# Designing a nanobody against an Lrp/AsnC family regulator

The target is an Lrp/AsnC family transcriptional regulator from Chitinophagaceae. Its site is a largely helical surface with an adjoining loop, offering both hydrophobic side chains and exposed backbone.

Target sequence: MSKNLLSKDIDNISLSILHELCYNARTSAAEIGRRVGLTAPAVGERIKKLEDLGYVKGYTALLDLDKLGLKIQAFVSFKCHHKAKDINKIIGGFPEITEWHTITGNSSMLLKITTNTREQLAKIIMQLEEYGDTNTSLILQSNTEINLLKIDSLK

Starting nanobody: QVQLAETGGGLVQPGGARTLSCAASESVEDFAGVGWYRQAPGKPRELVAEIPVGFPPSYGDSLKGRFTISRDNAANTVNLQMNNLAPEDTALYYCNAALLVRGRRYFYWGQGTQVTVSS

Structure prediction before any mutation:
Amino acid sequence: MSKNLLSKDIDNISLSILHELCYNARTSAAEIGRRVGLTAPAVGERIKKLEDLGYVKGYTALLDLDKLGLKIQAFVSFKCHHKAKDINKIIGGFPEITEWHTITGNSSMLLKITTNTREQLAKIIMQLEEYGDTNTSLILQSNTEINLLKIDSLK
Amino acid sequence: QVQLAETGGGLVQPGGARTLSCAASESVEDFAGVGWYRQAPGKPRELVAEIPVGFPPSYGDSLKGRFTISRDNAANTVNLQMNNLAPEDTALYYCNAALLVRGRRYFYWGQGTQVTVSS
């Protein structure tokens, strides 16, 4: 995160708008305006600018996966033995892998996998093990609540 | 955007066979994965077959070797061969593809093609 980029392209009012969006992106422009001291059209223009500049990459919903029947979640560390392949394309081909990260240390990836059943999870792990070693940690409990980022305290 | 178009549906007698084809607006070689799903009236959409890149095809549990998915790179299609069709195979069949664009995964769906198995 670059201090120079933040100091030149974004002011304190825009940081406050980002904070409001992180809290609840469905908050109306009028309500945000009341909180930050702008009219609704002015808030709308600032949000559009933040999107155009890439500070806001998008919006999504947080889903209750258990109610949707997706009861198994795991983090899987994955150490690929082969570097010649496009590993992102391989990982992206598994719909059950909902996020993945390249992490430090053993040149490992960290995957989050969501499935209906342990058998489906095991099938995916076995497929990944054709490319490398895995270590699976079943998720027993998560904090799925939105945790506010202290955007307005950025240097 | 990616467009997928399914063909090959229609009315089939029990025990019959049918090949569904999915034409893609992008090269099928560029997809991270391709698959076929189906949805019978009043039921949830279910996986029929999929091919993640670099892996053999995988099939839904209830299909038991009657269905075969393949990619035809020359025709730029994803095909589903269905054999020994039964009335329970009656459904709207959808083609699905996964594509990575600048590190973000997108799923695309076709409009579907109806397969009806009547006695």

Residues are numbered sequentially along each chain, without an antibody numbering scheme. All structures and effects on binding here are computed, and none has been tested experimentally. Each mutant is built on the running best, initially the starting nanobody, and compared with it.

## 1. D30W and P52Y

The binder's D30, in CDR1, grazes target K89, while P52, in CDR2, rests on target G93. Enlarging both is predicted to destabilize the complex. No reliable pose emerges; crowding is plausible, but neither mutation can be blamed individually.

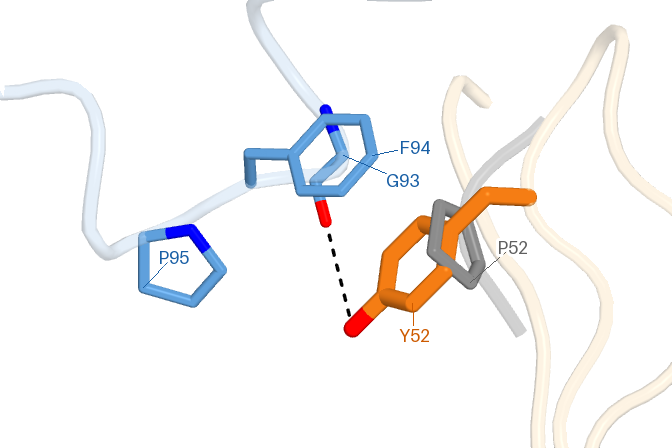
P52Y near target G93, F94 and P95, with the old side chain gray, the new one orange and target residues blue. Each close-up shows one of several predicted models, with close polar atoms joined by dashes; the text follows the consensus of the predictions, so the two can differ.

## 2. F55P

In CDR2, F55 packs against target I90, F94, Q127 and Y131. With proline, predicted stability is about unchanged, and the running best stands. P55 contacts target G93 and F94, while the binder's P56 picks up Q127, a rearrangement that may compensate for the missing aromatic ring.

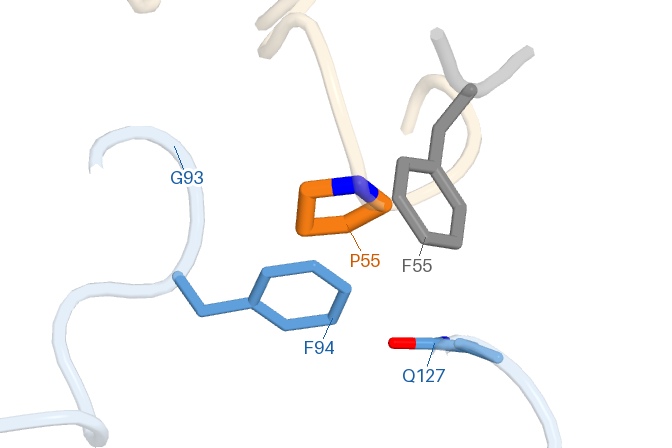
F55P with target G93, F94 and Q127, the old binder superimposed on the new pose.

## 3. G54P

The backbone of G54, in CDR2, hydrogen-bonds to target Y131. Proline here is predicted to destabilize the complex, and no dependable pose is found. The loop may need glycine's small size or its access to unusual backbone angles.

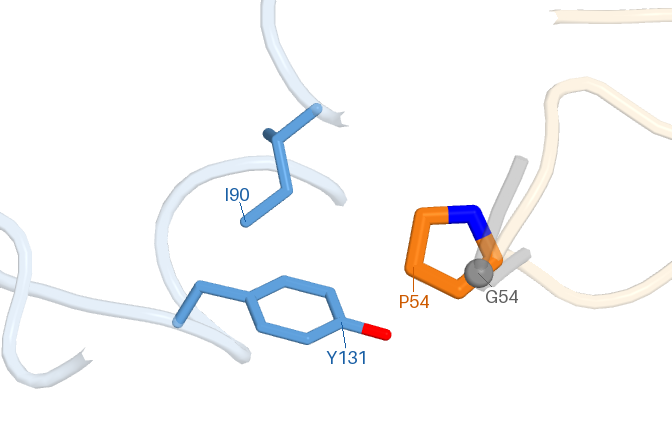
G54P beside target I90 and Y131.

## 4. R105Y

From CDR3, R105 hydrogen-bonds to the backbone of target G92, F94, P95 and I97. The tyrosine mutant is predicted to destabilize the complex and cannot be placed with confidence. Arginine can donate hydrogen bonds to several carbonyls at once, which a lone hydroxyl probably cannot replace.

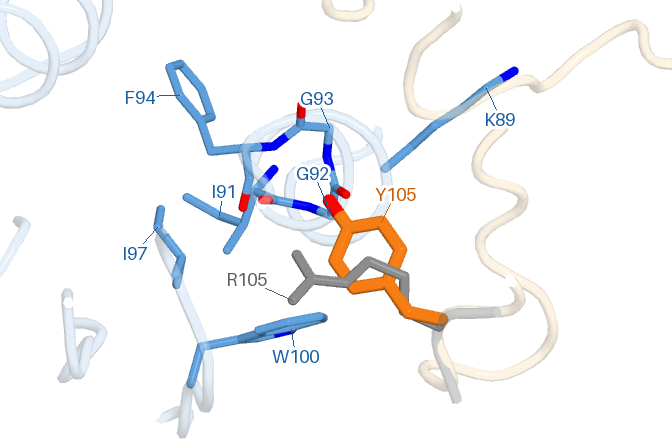
R105Y superimposed on the earlier design's pose, near target G92, F94 and I97.

## 5. F107Y

F107, also in CDR3, lies against target P95. Adding a hydroxyl is predicted to stabilize the complex, and this mutant becomes the running best. Y107 only brushes P95, so its own contacts do not explain the gain. Among other shifts, binder F55 reaches target E130, and binder E50 no longer sits close to the like-charged target E96.

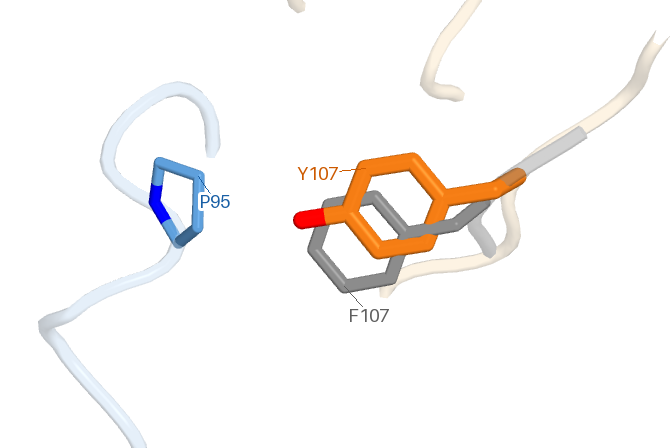
F107Y next to target P95.

## 6. G103P

The CDR3 residue G103 makes only glancing contact with target W100. Proline is predicted to destabilize the complex severely, leaving no credible pose. So slight a contact cannot account for this; proline may instead distort the loop that carries the binder's R105.

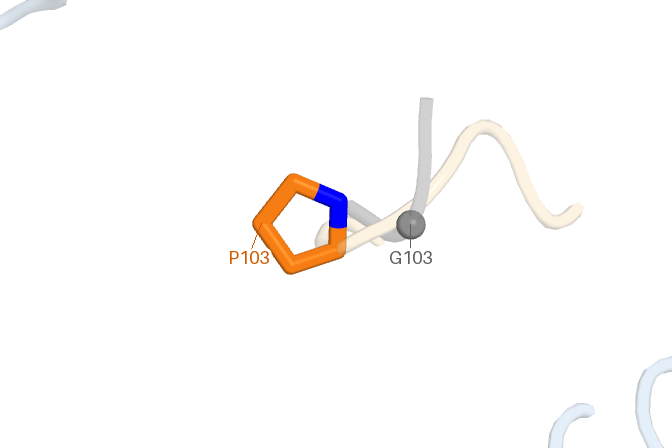
G103P, with no target residue near enough to be drawn.

## 7. G54T

Threonine replaces the CDR2 glycine whose backbone bonds to target Y131. A large destabilization is predicted, with no reliable pose. Together with G54P, this suggests that the position has little room for a side chain or needs a conformation that favors glycine.

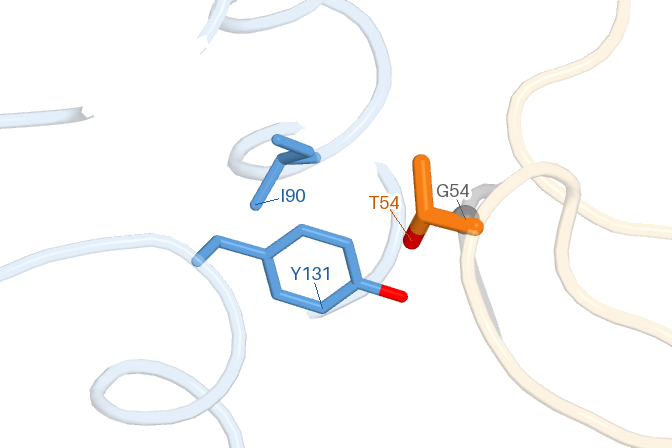
G54T beside target I90 and Y131.

## 8. F55V

The binder's F55 now spans target I90, F94, Q127, E130 and Y131. Valine is predicted to destabilize the complex. It keeps F94, Q127 and Y131 but loses I90 and E130, so hydrophobicity without reach appears insufficient.

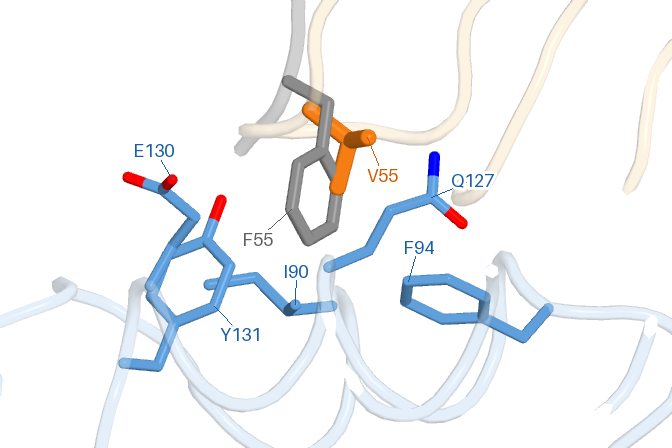
F55V among target I90, F94, Q127, E130 and Y131.

## 9. F55Q

Here glutamine replaces the ring covering the target patch around F94 and Y131. The mutation is predicted to destabilize the complex. Q55 hydrogen-bonds to the backbone of target G93 but packs only on F94, and binder V53 loses target I90. The new bond apparently does not repay the lost packing.

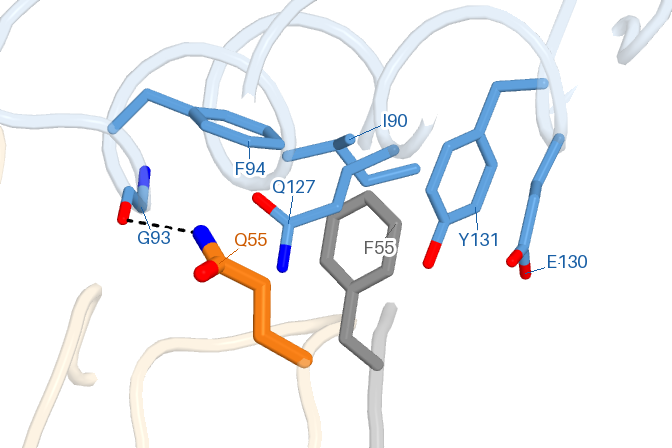
F55Q with target G93, F94 and the surrounding patch.

## 10. F55N

Asparagine, a shorter amide, takes the place of F55 against the same target patch. The predicted destabilization is large, and the pose is unresolved. Small and polar, asparagine probably covers this surface poorly.

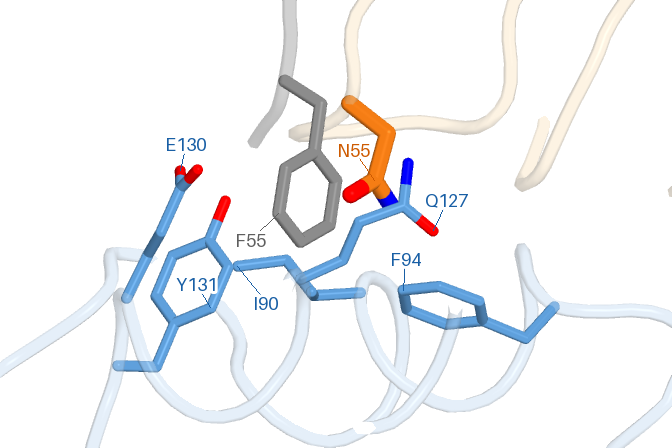
F55N among target I90, F94, Q127, E130 and Y131.

## 11. V53Y

V53, in CDR2, packs on target K89 and I90. Tyrosine is predicted to stabilize the complex and joins F107Y in the running best. Y53 retains both contacts and extends to target D86, adding packing and a hydrogen bond. A ring with a polar tip seems well suited to this mix of hydrocarbon and polar groups.

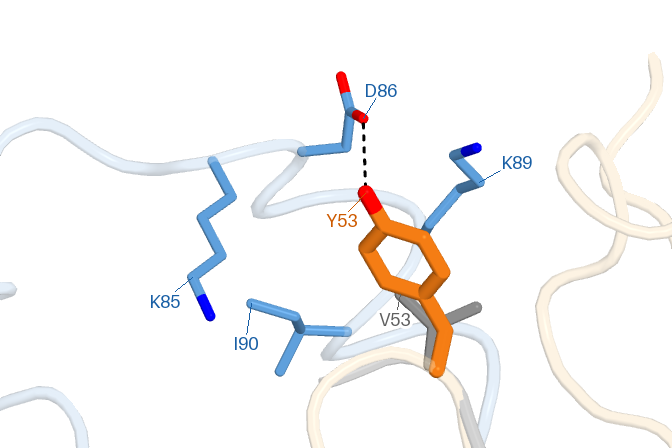
V53Y near target K85, D86, K89 and I90.

## 12. A32L

In CDR1, A32 touches target K89. The change to leucine is predicted to stabilize the complex and is carried forward. L32 packs on both K89 and G92, while binder L100 gives up its contact with G92. Leucine probably fills space over the helix where the target's glycine leaves the surface open.

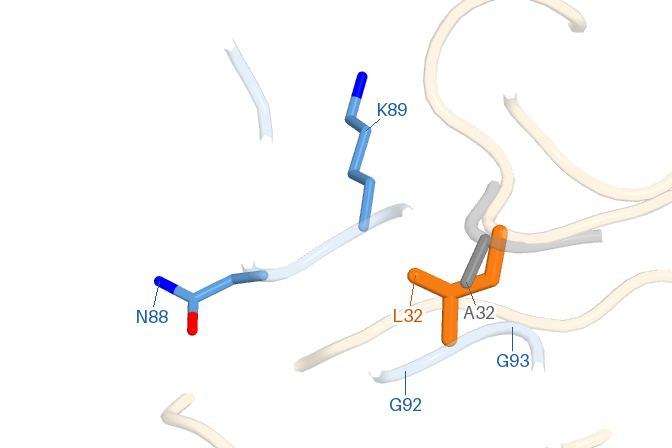
A32L near target N88, K89, G92 and G93.

## 13. L100R and R105S

Within CDR3, L100 packs on target N88 and W100, and R105 bonds to the backbone of target G92, F94 and I97. Together, the mutations are predicted to destabilize the complex greatly, and no trustworthy pose remains. Losing R105 is a likely contributor, given mutant 4, but the effect of L100R cannot be separated.

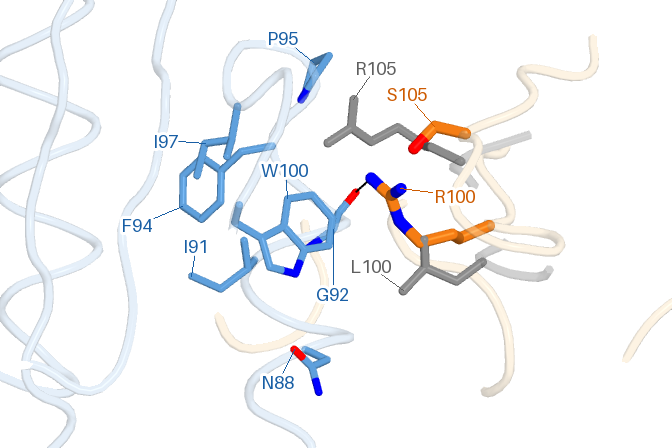
L100R and R105S near target N88, G92, F94, I97 and W100.

## 14. G33A and P52Q

Neither G33 in CDR1 nor P52 in CDR2 holds a steady target contact in the running best. The pair of mutations is predicted to stabilize the complex, and both are kept. A33 still has no consistent contact, whereas Q52 hydrogen-bonds to the backbone of target G93 and packs on G93 and F94. A slender amide may fit here better than the tyrosine of mutant 1, although A33 could also help by shaping its loop.

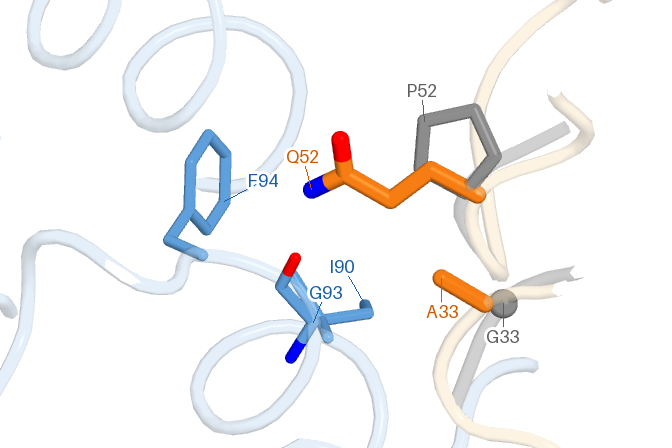
P52Q and G33A with target I90, G93 and F94.

## 15. F55H

Histidine replaces the binder's F55, which still stretches from target I90 to Y131. This is predicted to destabilize the complex. H55 packs only on F94, and a new salt bridge between binder D30 and target K89 does not make up the difference. The imidazole is probably too small and polar for the patch.

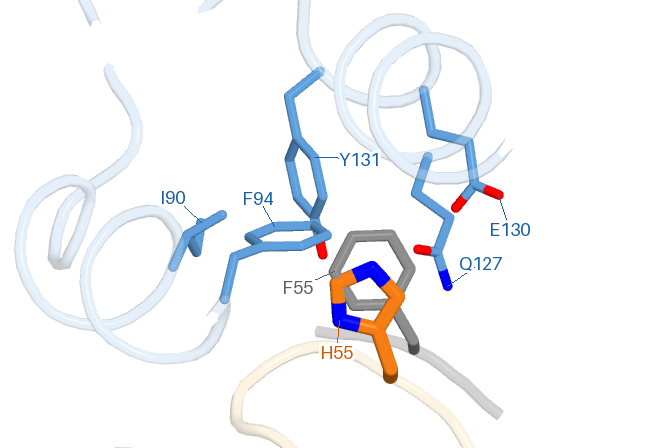
F55H among target I90, F94, Q127, E130 and Y131.

## 16. E29N and Y53P

The backbone of E29, in CDR1, bonds to target K89, while Y53 packs on target K85, D86, K89 and I90 and bonds to the D86 backbone. The double mutation is predicted to destabilize the complex. N29 preserves its bond, but P53 scarcely reaches K89 and I90, and binder Q52 loses its bond to target G93. Y53P is the likelier cause, though it is not tested alone.

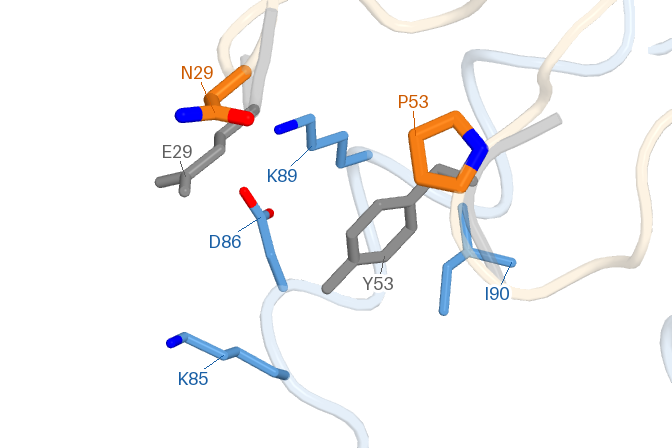
Y53P and E29N with target K85, D86, K89 and I90.

## 17. F55Y

This mutation adds a hydroxyl to the CDR2 ring lying on target I90, F94, Q127, E130 and Y131. It is predicted to leave stability essentially unchanged, so the running best keeps phenylalanine. Y55 loses I90 but retains the other contacts and hydrogen-bonds to the Q127 backbone, apparently an even trade.

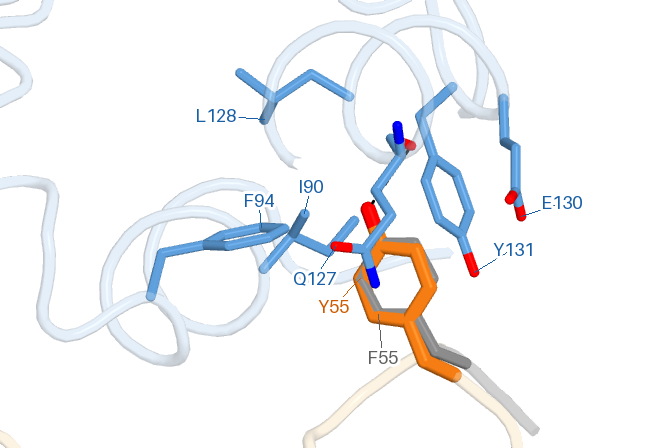
F55Y near target I90, F94, Q127, E130 and Y131.

## The resulting design

The overall best is mutant 14, which carries A32L, G33A, P52Q, V53Y and F107Y. Its complex is predicted to be far more stable than the starting one, although the modeled interface is only moderately confident.

Final nanobody: QVQLAETGGGLVQPGGARTLSCAASESVEDFLAVGWYRQAPGKPRELVAEIQYGFPPSYGDSLKGRFTISRDNAANTVNLQMNNLAPEDTALYYCNAALLVRGRRYYYWGQGTQVTVSS

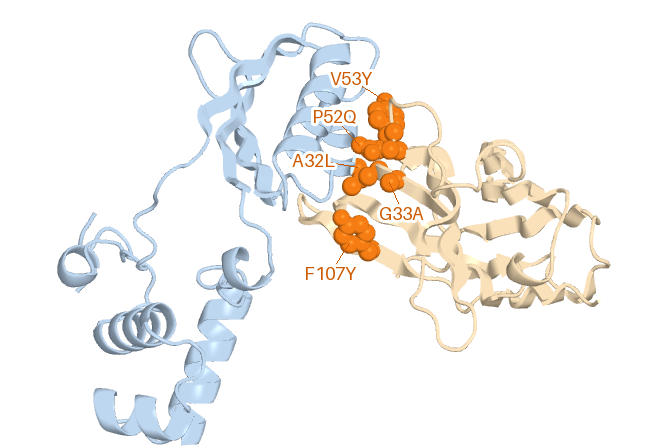
The final complex, with the target pale blue, the binder pale orange and side chains that differ from the start as orange spheres.

## What the target wants from a binder

The predictions favor a large aromatic side chain, phenylalanine or tyrosine, at binder position 55, over the target patch around F94, Q127 and Y131. Valine, histidine and the amides fare worse; proline breaks even in an earlier background, with rearranged contacts.

Along the target's K85 to G93 stretch, they favor tyrosine at binder position 53 and leucine at 32. Glutamine at 52, tested only together with A33, bonds to the exposed backbone of target G93. In CDR3, R105 appears to anchor the binder to the target backbone from G92 to I97, L100 covers target N88 and W100, and tyrosine is preferred at 107 for unclear reasons.

The predictions argue against replacing binder G54 or R105, placing proline at 103, or enlarging positions 30 and 52 together with aromatic rings.